# Side-chain replacements in a minibinder for a DNA repair methyltransferase

The target is methylated-DNA--[protein]-cysteine S-methyltransferase.

Target sequence: MNVLNEAEMESKLKALGFSNFEINVLLEVYRIPMGETRTYSQIAETIGHRNASRAVGSAVRKNPFAPLIPCHRVVRKDGKIGNYSGEGGREQKRKMLKEEGINVEKLK

Starting binder sequence: DRLQRRLDRQERLFIEEERRKGRSEEEASYIALLIISQYMAKGYSIEDGVEAFAKGRESGSSEEYQRLKRDAEALVA

Folding the sequences together gives this model.
């Protein structure tokens, strides 16, 4: 459930100086419901930049409002959980996903 | 919806308080969202985080709120 509508979130990200690409990435992350995940390449494809998964990862690492923008819900395609730039690192990311009902035992 | 209206009201009140102290509206808005985000990082649901923000803003004695506010202020400094 999103406490800010997307237009409000977009406006705050613009005010912080994020690029249009970074805003598109972060808004797509913002749309991920609790209990779901996306891969970096899935996000890249959705925003029209299907070969940009590395750049998506860079944008996700700049998330100013974790976990309100739920970057912990973005995982690697290869089955690895990936890094989490928020407090607690990868282990905090695993804990958050488990609490949301994701089967984290399949993530390495 | 009801939670969004609750947050909007609490954010506006926080911004007014911070503006009276000389902080810009943009910085105050950012700090408010950082505080709520930090409550959520501690395990609060978004609904409980907004409520904890509201109670902390209204009360002068919430040590948790004051700590999170100081941490958020340090990020914008």
């Amino acid at each position: 459930m999103n406490v800010l509508n997307e237009a409000e979130m977009e406006s705050k990200l613009k005010a912080l100086g994020f690029s249009n690409f970074e805003i598109n990435v972060l808004l797509e992350v913002y749309r991920i419901p609790m209990g779901e995940t996306r891969t970096y390449s899935q996000i890249a494809e959705t925003i029209g930049h299907r070969n940009a998964s590395r750049a998506v990862g860079s944008a996700v690492r700049k998330n100013p409002f974790a976990p309100l923008i739920p970057c912990h819900r973005v995982v690697r395609k290869d089955g690895k959980i990936g890094n989490y730039s928020g407090e607690g690192g990868r282990e905090q990311k695993r804990k958050m996903l488990k609490e949301e009902g994701i089967n984290v035992e399949k993530l390495k | 919806d009801r939670l969004q209206r609750r947050l909007d009201r609490q954010e506006r009140l926080f911004i007014e308080e911070e503006r009276r102290k000389g902080r810009s509206e943009e910085e105050a808005s950012y700090i408010a969202l950082l505080i709520i985000s930090q409550y959520m990082a501690k395990g609060y649901s978004i609904e409980d985080g907004v409520e904890a923000f509201a109670k902390g803003r209204e009360s002068g004695s919430s040590e948790e709120y004051q700590r999170l506010k100081r941490d958020a202020e340090a990020l914008v400094a």

The structures and binding effects described here all come from computation, and only experiments could confirm them.

## Round 1: S29Q

What happens when S29Q lengthens a polar side chain on the binder's second helix? The variant is predicted to bind more weakly. Ser29 forms a hydrogen bond with target Lys12. Glutamine could in principle do the same, so its extra length may be the problem, but the modelled complex is too uncertain to tell. The starting design remains the running best.

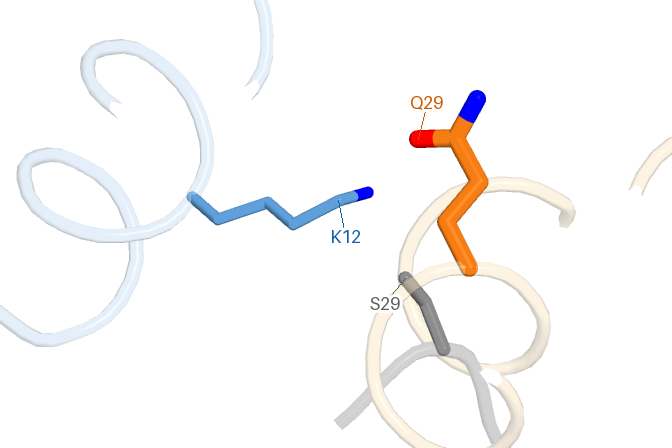
S29Q beside target Lys12, with the old side chain in gray, the new one in orange and the target's residues in blue. In every panel, a dashed line is a polar contact in that particular model; the text counts only contacts that most of the models share.

## Round 2: V50M

How does the third helix respond to V50M? The calculation disfavors this replacement. Binder Val50 only grazes target Val3, and the methionine variant cannot be placed reliably. Both side chains are nonpolar, which points to size or shape as a possible cause. Valine stays.

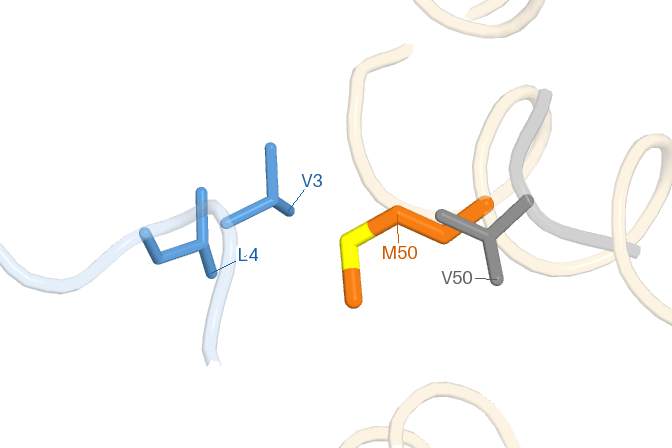
V50M near target Val3 and Leu4.

## Round 3: V50H

And what of a ring at that position, with V50H? Predicted binding is much weaker, so valine is kept. No dependable structure shows what becomes of its slight contact with target Val3, but a larger, more polar side chain may fit poorly here.

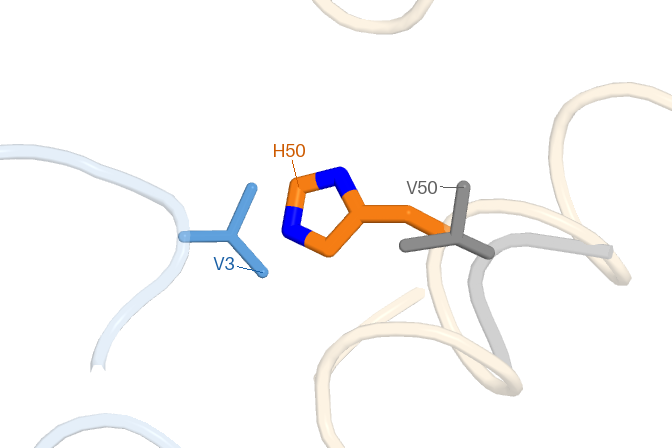
V50H with target Val3.

## Round 4: I46E

What does a negative charge, I46E, do one turn earlier on this helix? Predicted binding is about the same. Binder Ile46 rests against target Val3; glutamate keeps that contact, reaches target Asn2 and forms a hydrogen bond with the Val3 backbone. The cost of drawing a charge out of water may cancel those gains. The running best retains isoleucine.

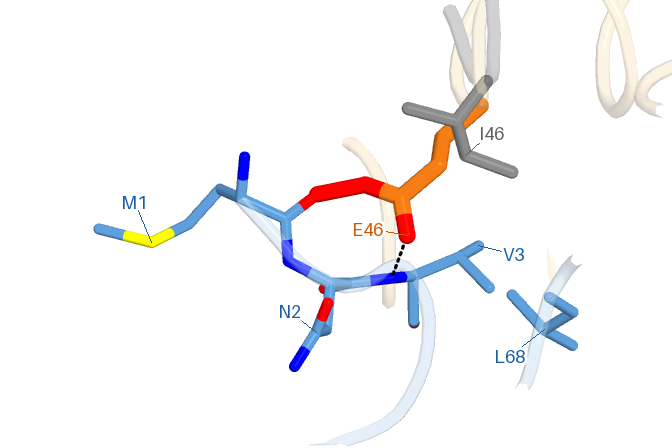
I46E among target Met1, Asn2, Val3 and Leu68.

## Round 5: V50K

How does a positive charge fare, with V50K? It is strongly disfavored by the calculation and is dropped. The light touch on target Val3 gives way to an uncertain arrangement. Methionine, histidine and lysine are all larger than valine, suggesting limited room, perhaps with an added penalty for polarity.

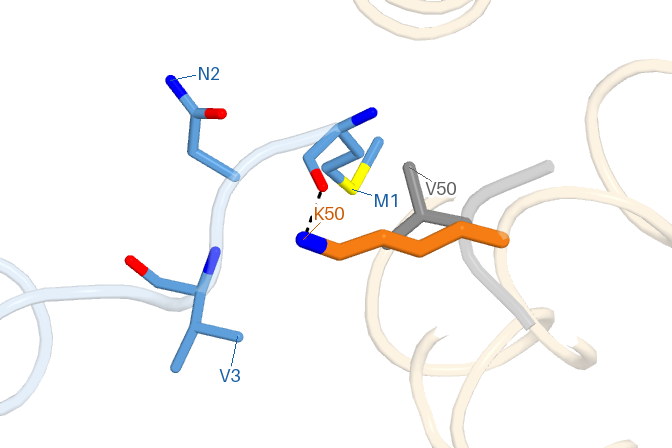
V50K near target Met1, Asn2 and Val3.

## Round 6: M40Y

What follows when M40Y puts an aromatic ring on the second helix? The design is predicted to bind far more weakly. Binder Met40 lies against Pro67 and Leu68 in a target loop, while the tyrosine's contacts cannot be trusted. A flexible chain may follow this surface better than a rigid ring does. Methionine remains.

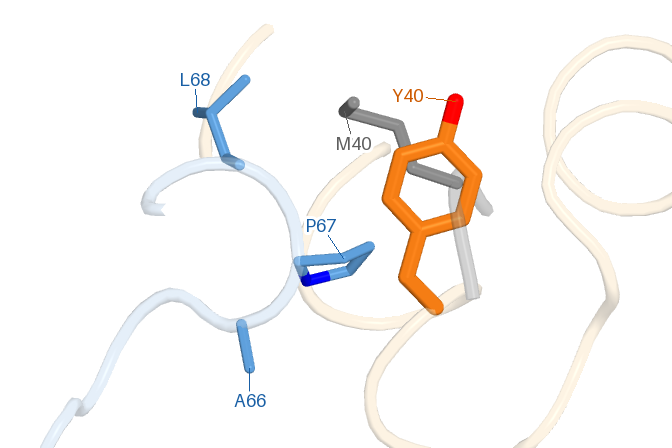
M40Y beside target Ala66, Pro67 and Leu68.

## Round 7: L3Y

What about tyrosine on the first helix, through L3Y? Weaker binding is predicted, and leucine stays. Binder Leu3 makes a nonpolar contact with target Val3. The bulkier ring might disturb that fit, though the variant has no reliable structure to confirm it.

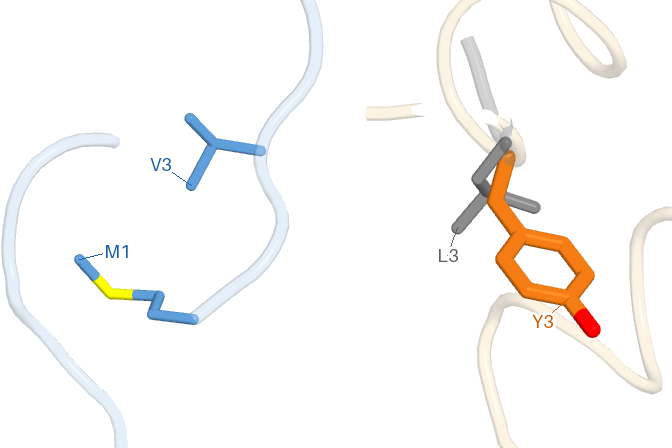
L3Y with target Met1 and Val3.

## Round 8: Y30Q

What if Y30Q trades a ring on the second helix for an amide? The change is disfavored by the calculation and set aside. Binder Tyr30 contacts target Leu16 and Phe65, both hydrophobic. Where glutamine would sit is unclear, but it is probably a poorer partner for them.

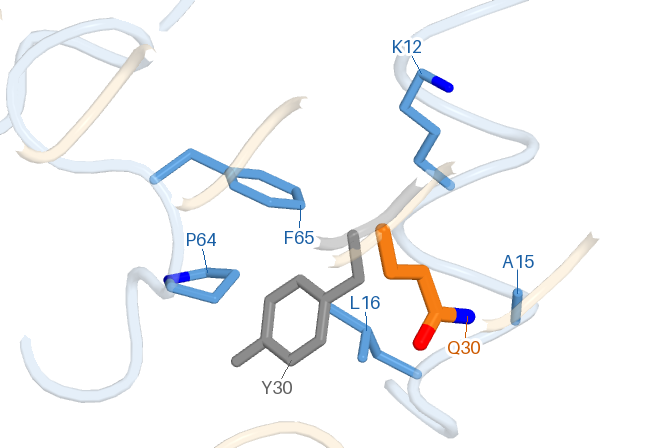
Y30Q among target Lys12, Ala15, Leu16, Pro64 and Phe65.

## Round 9: L33E

How does the middle of the second helix take to L33E? This variant is expected to bind much more weakly. Binder Leu33 nestles among target Leu4, Lys12 and Phe65. Although glutamate might pair with the lysine, no convincing bound arrangement emerges. Burying a charge among largely nonpolar groups is the likely cost, and leucine is retained.

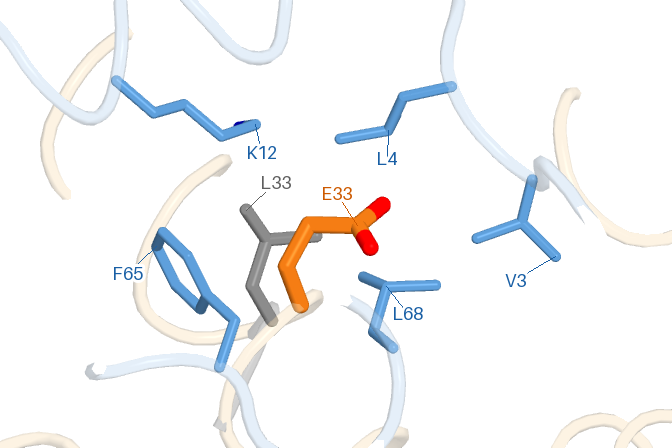
L33E among target Val3, Leu4, Lys12, Phe65 and Leu68.

## Round 10: Y30L

What does an aliphatic side chain do at binder position 30, with Y30L? The design is predicted to bind far more tightly and becomes the running best. Where tyrosine touches target Leu16 and Phe65, leucine lies along the target helix, against Lys12, Ala15 and Leu16. Its compact, nonpolar shape appears to suit that surface, including the hydrocarbon stem of the lysine.

Shifts elsewhere may also matter. Binder Leu33 gains contact with target Leu68, binder Gln4 loses its hydrogen bond to target Glu8, and binder Asp8 no longer sits close to that glutamate's like charge.

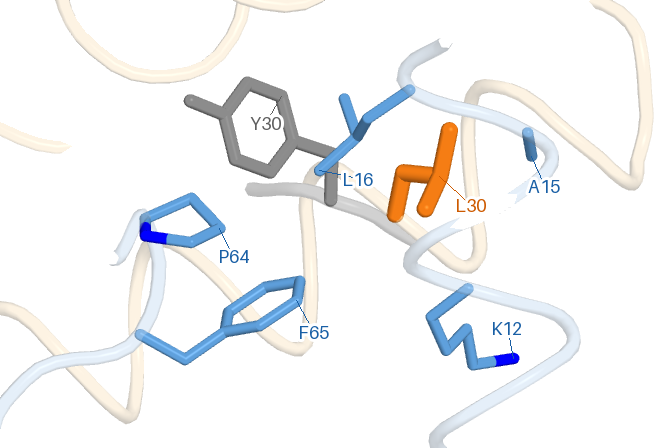
Y30L with target Lys12, Ala15, Leu16, Pro64 and Phe65.

## Round 11: L34R

With Leu30 in place, what comes of L34R, one turn along the binder helix? The calculation strongly favors it, and it joins the running best. Leu34 contacts target Pro64 and Phe65; arginine still leans on Phe65 and adds a hydrogen bond to the Pro64 backbone. Its long stem and polar tip plausibly let it do both jobs. Leu75, on the binder's fourth helix, also comes against target Leu16 and Phe65, which may contribute.

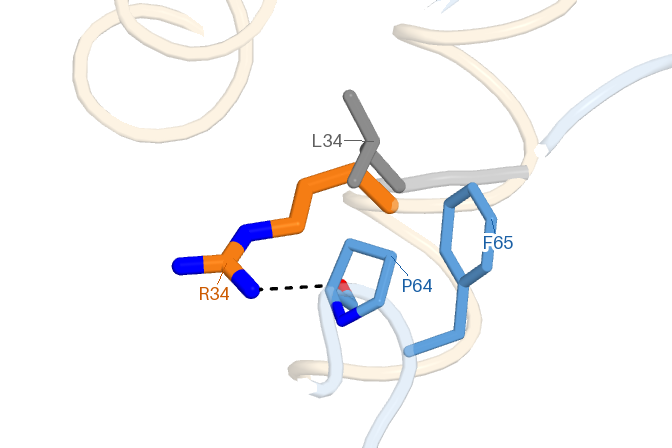
L34R beside target Pro64 and Phe65.

## Round 12: L30D

Where does a short acidic side chain, L30D, leave the design? It is predicted to bind far more weakly, so Leu30 stays. Aspartate keeps contact with target Leu16 but loses Lys12 and Ala15, consistent with a site that prefers hydrocarbon. Binder Leu33 also lets go of target Leu68, and binder Leu75 leaves target Leu16 and Phe65. A restored hydrogen bond from binder Gln4 to target Glu8 and contact between binder Leu7 and target Leu4 evidently do not compensate.

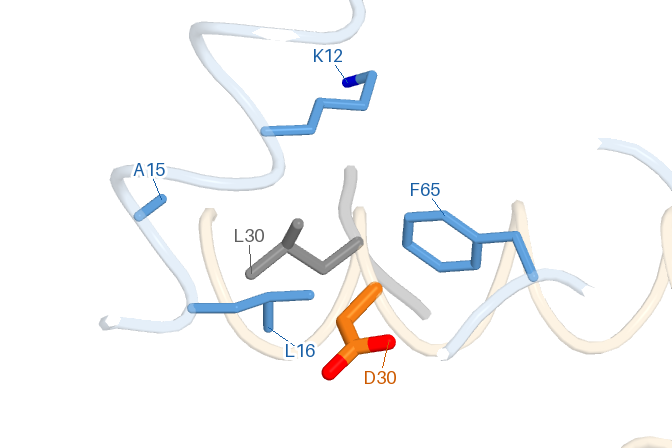
L30D near target Lys12, Ala15, Leu16 and Phe65.

## Round 13: L7Y

Back on the first helix, what is the effect of L7Y? Tighter binding is predicted, and the replacement is carried forward. In the running best, Leu7 contacts only target Val3, whereas tyrosine spans Val3 and Leu4. The broader ring probably covers more of this nonpolar loop. Binder Gln4 also gains contact with target Val3, as does binder Ile46 with target Asn2.

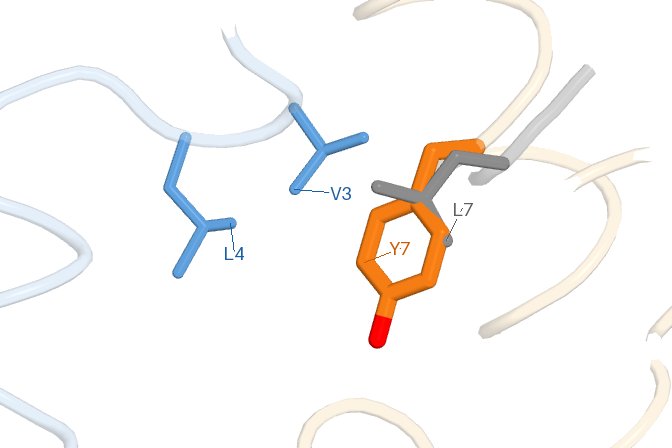
L7Y with target Val3 and Leu4.

## Round 14: Q4E

What happens when Q4E turns a nearby amide into an acid? Computed binding hardly changes. Like binder Gln4, glutamate touches target Val3, but it also brings a negative charge near target Glu8. Any repulsion seems small, perhaps because water screens it. The running best keeps glutamine.

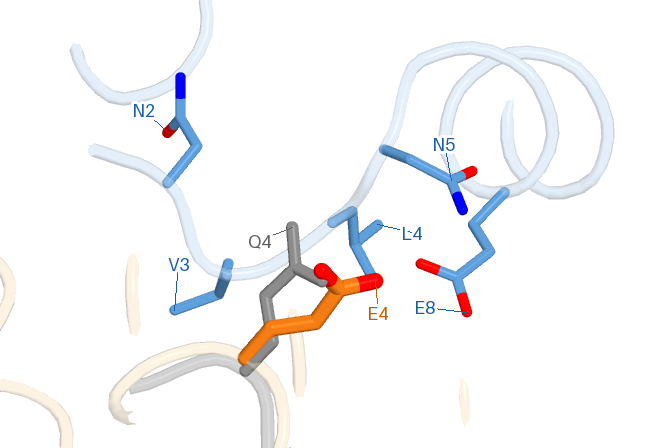
Q4E near target Asn2, Val3, Leu4, Asn5 and Glu8.

## Round 15: D1I

How does D1I play out at the binder's amino terminus? The calculation has no clear preference, and Asp1 stays. Aspartate only brushes target Met1, and isoleucine finds no lasting target contact. A hydrophobic side chain presumably offers little without a surface to settle on.

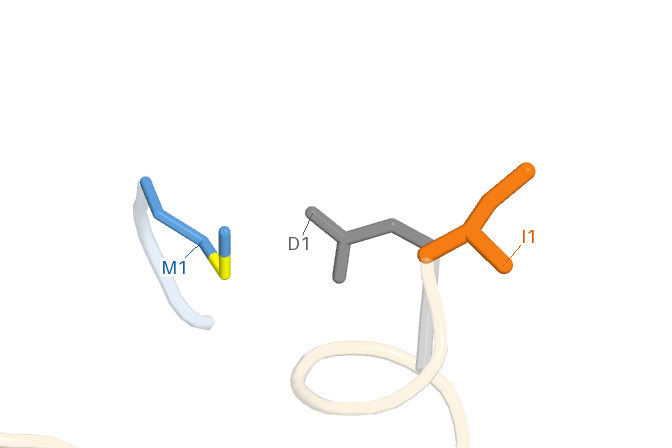
D1I with target Met1.

## Round 16: L75Y

What does L75Y do on the fourth helix? The variant is predicted to bind about as tightly as the running best. Leucine contacts target Leu16 and Phe65, while tyrosine meets target Pro64 instead, apparently an even trade. Leu75 is kept.

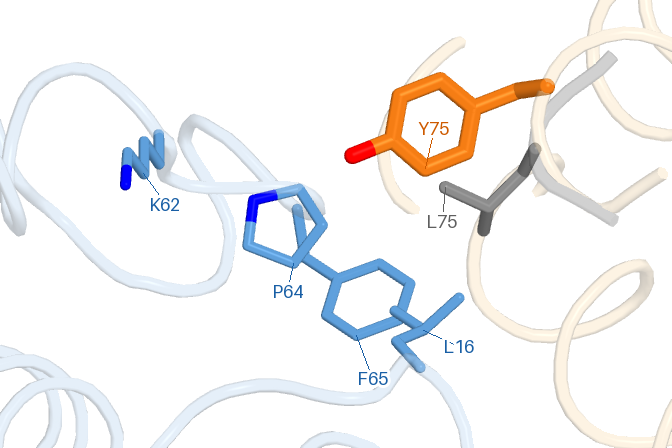
L75Y among target Leu16, Lys62, Pro64 and Phe65.

## What this target wants from a binder

The best design overall carries L7Y/Y30L/L34R and is predicted to bind far more tightly than the start, with a confidently modelled interface.

Final binder sequence: DRLQRRYDRQERLFIEEERRKGRSEEEASLIALRIISQYMAKGYSIEDGVEAFAKGRESGSSEEYQRLKRDAEALVA

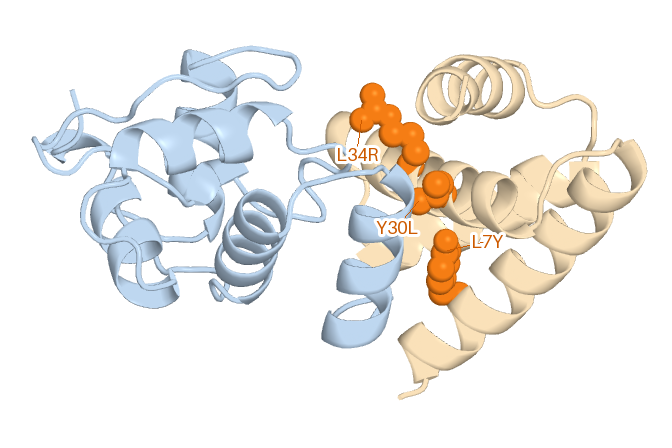
The whole final complex, with the target in pale blue, the binder in pale orange and the side chains of L7Y/Y30L/L34R as orange spheres.

The predictions favor a largely nonpolar interface built on the binder's second helix. Leucine suits position 30, against target Lys12, Ala15 and Leu16, and position 33, among target Leu4, Met9, Lys12, Phe65 and Leu68. Along the target loop, binder Arg34 bonds to the Pro64 backbone and joins binder Ser37 against Phe65, while flexible binder Met40 covers Pro67 and Leu68.

Around this core, the calculation prefers tyrosine to leucine at binder position 7, over target Val3 and Leu4, with binder Leu3 and Ile46 also meeting Val3. Target Lys12 takes a hydrogen bond from the binder's small Ser29 and a salt bridge from its Glu11. Binder positions 1, 4, 46 and 75 tolerate the replacements tried, without predicted gain.

The predictions argue against acids at binder positions 30 and 33, glutamine at 29 or 30, tyrosine at 3 or 40, and the larger side chains tried in place of Val50. Added bulk or charge appears to help only where the target offers both room and a suitable partner.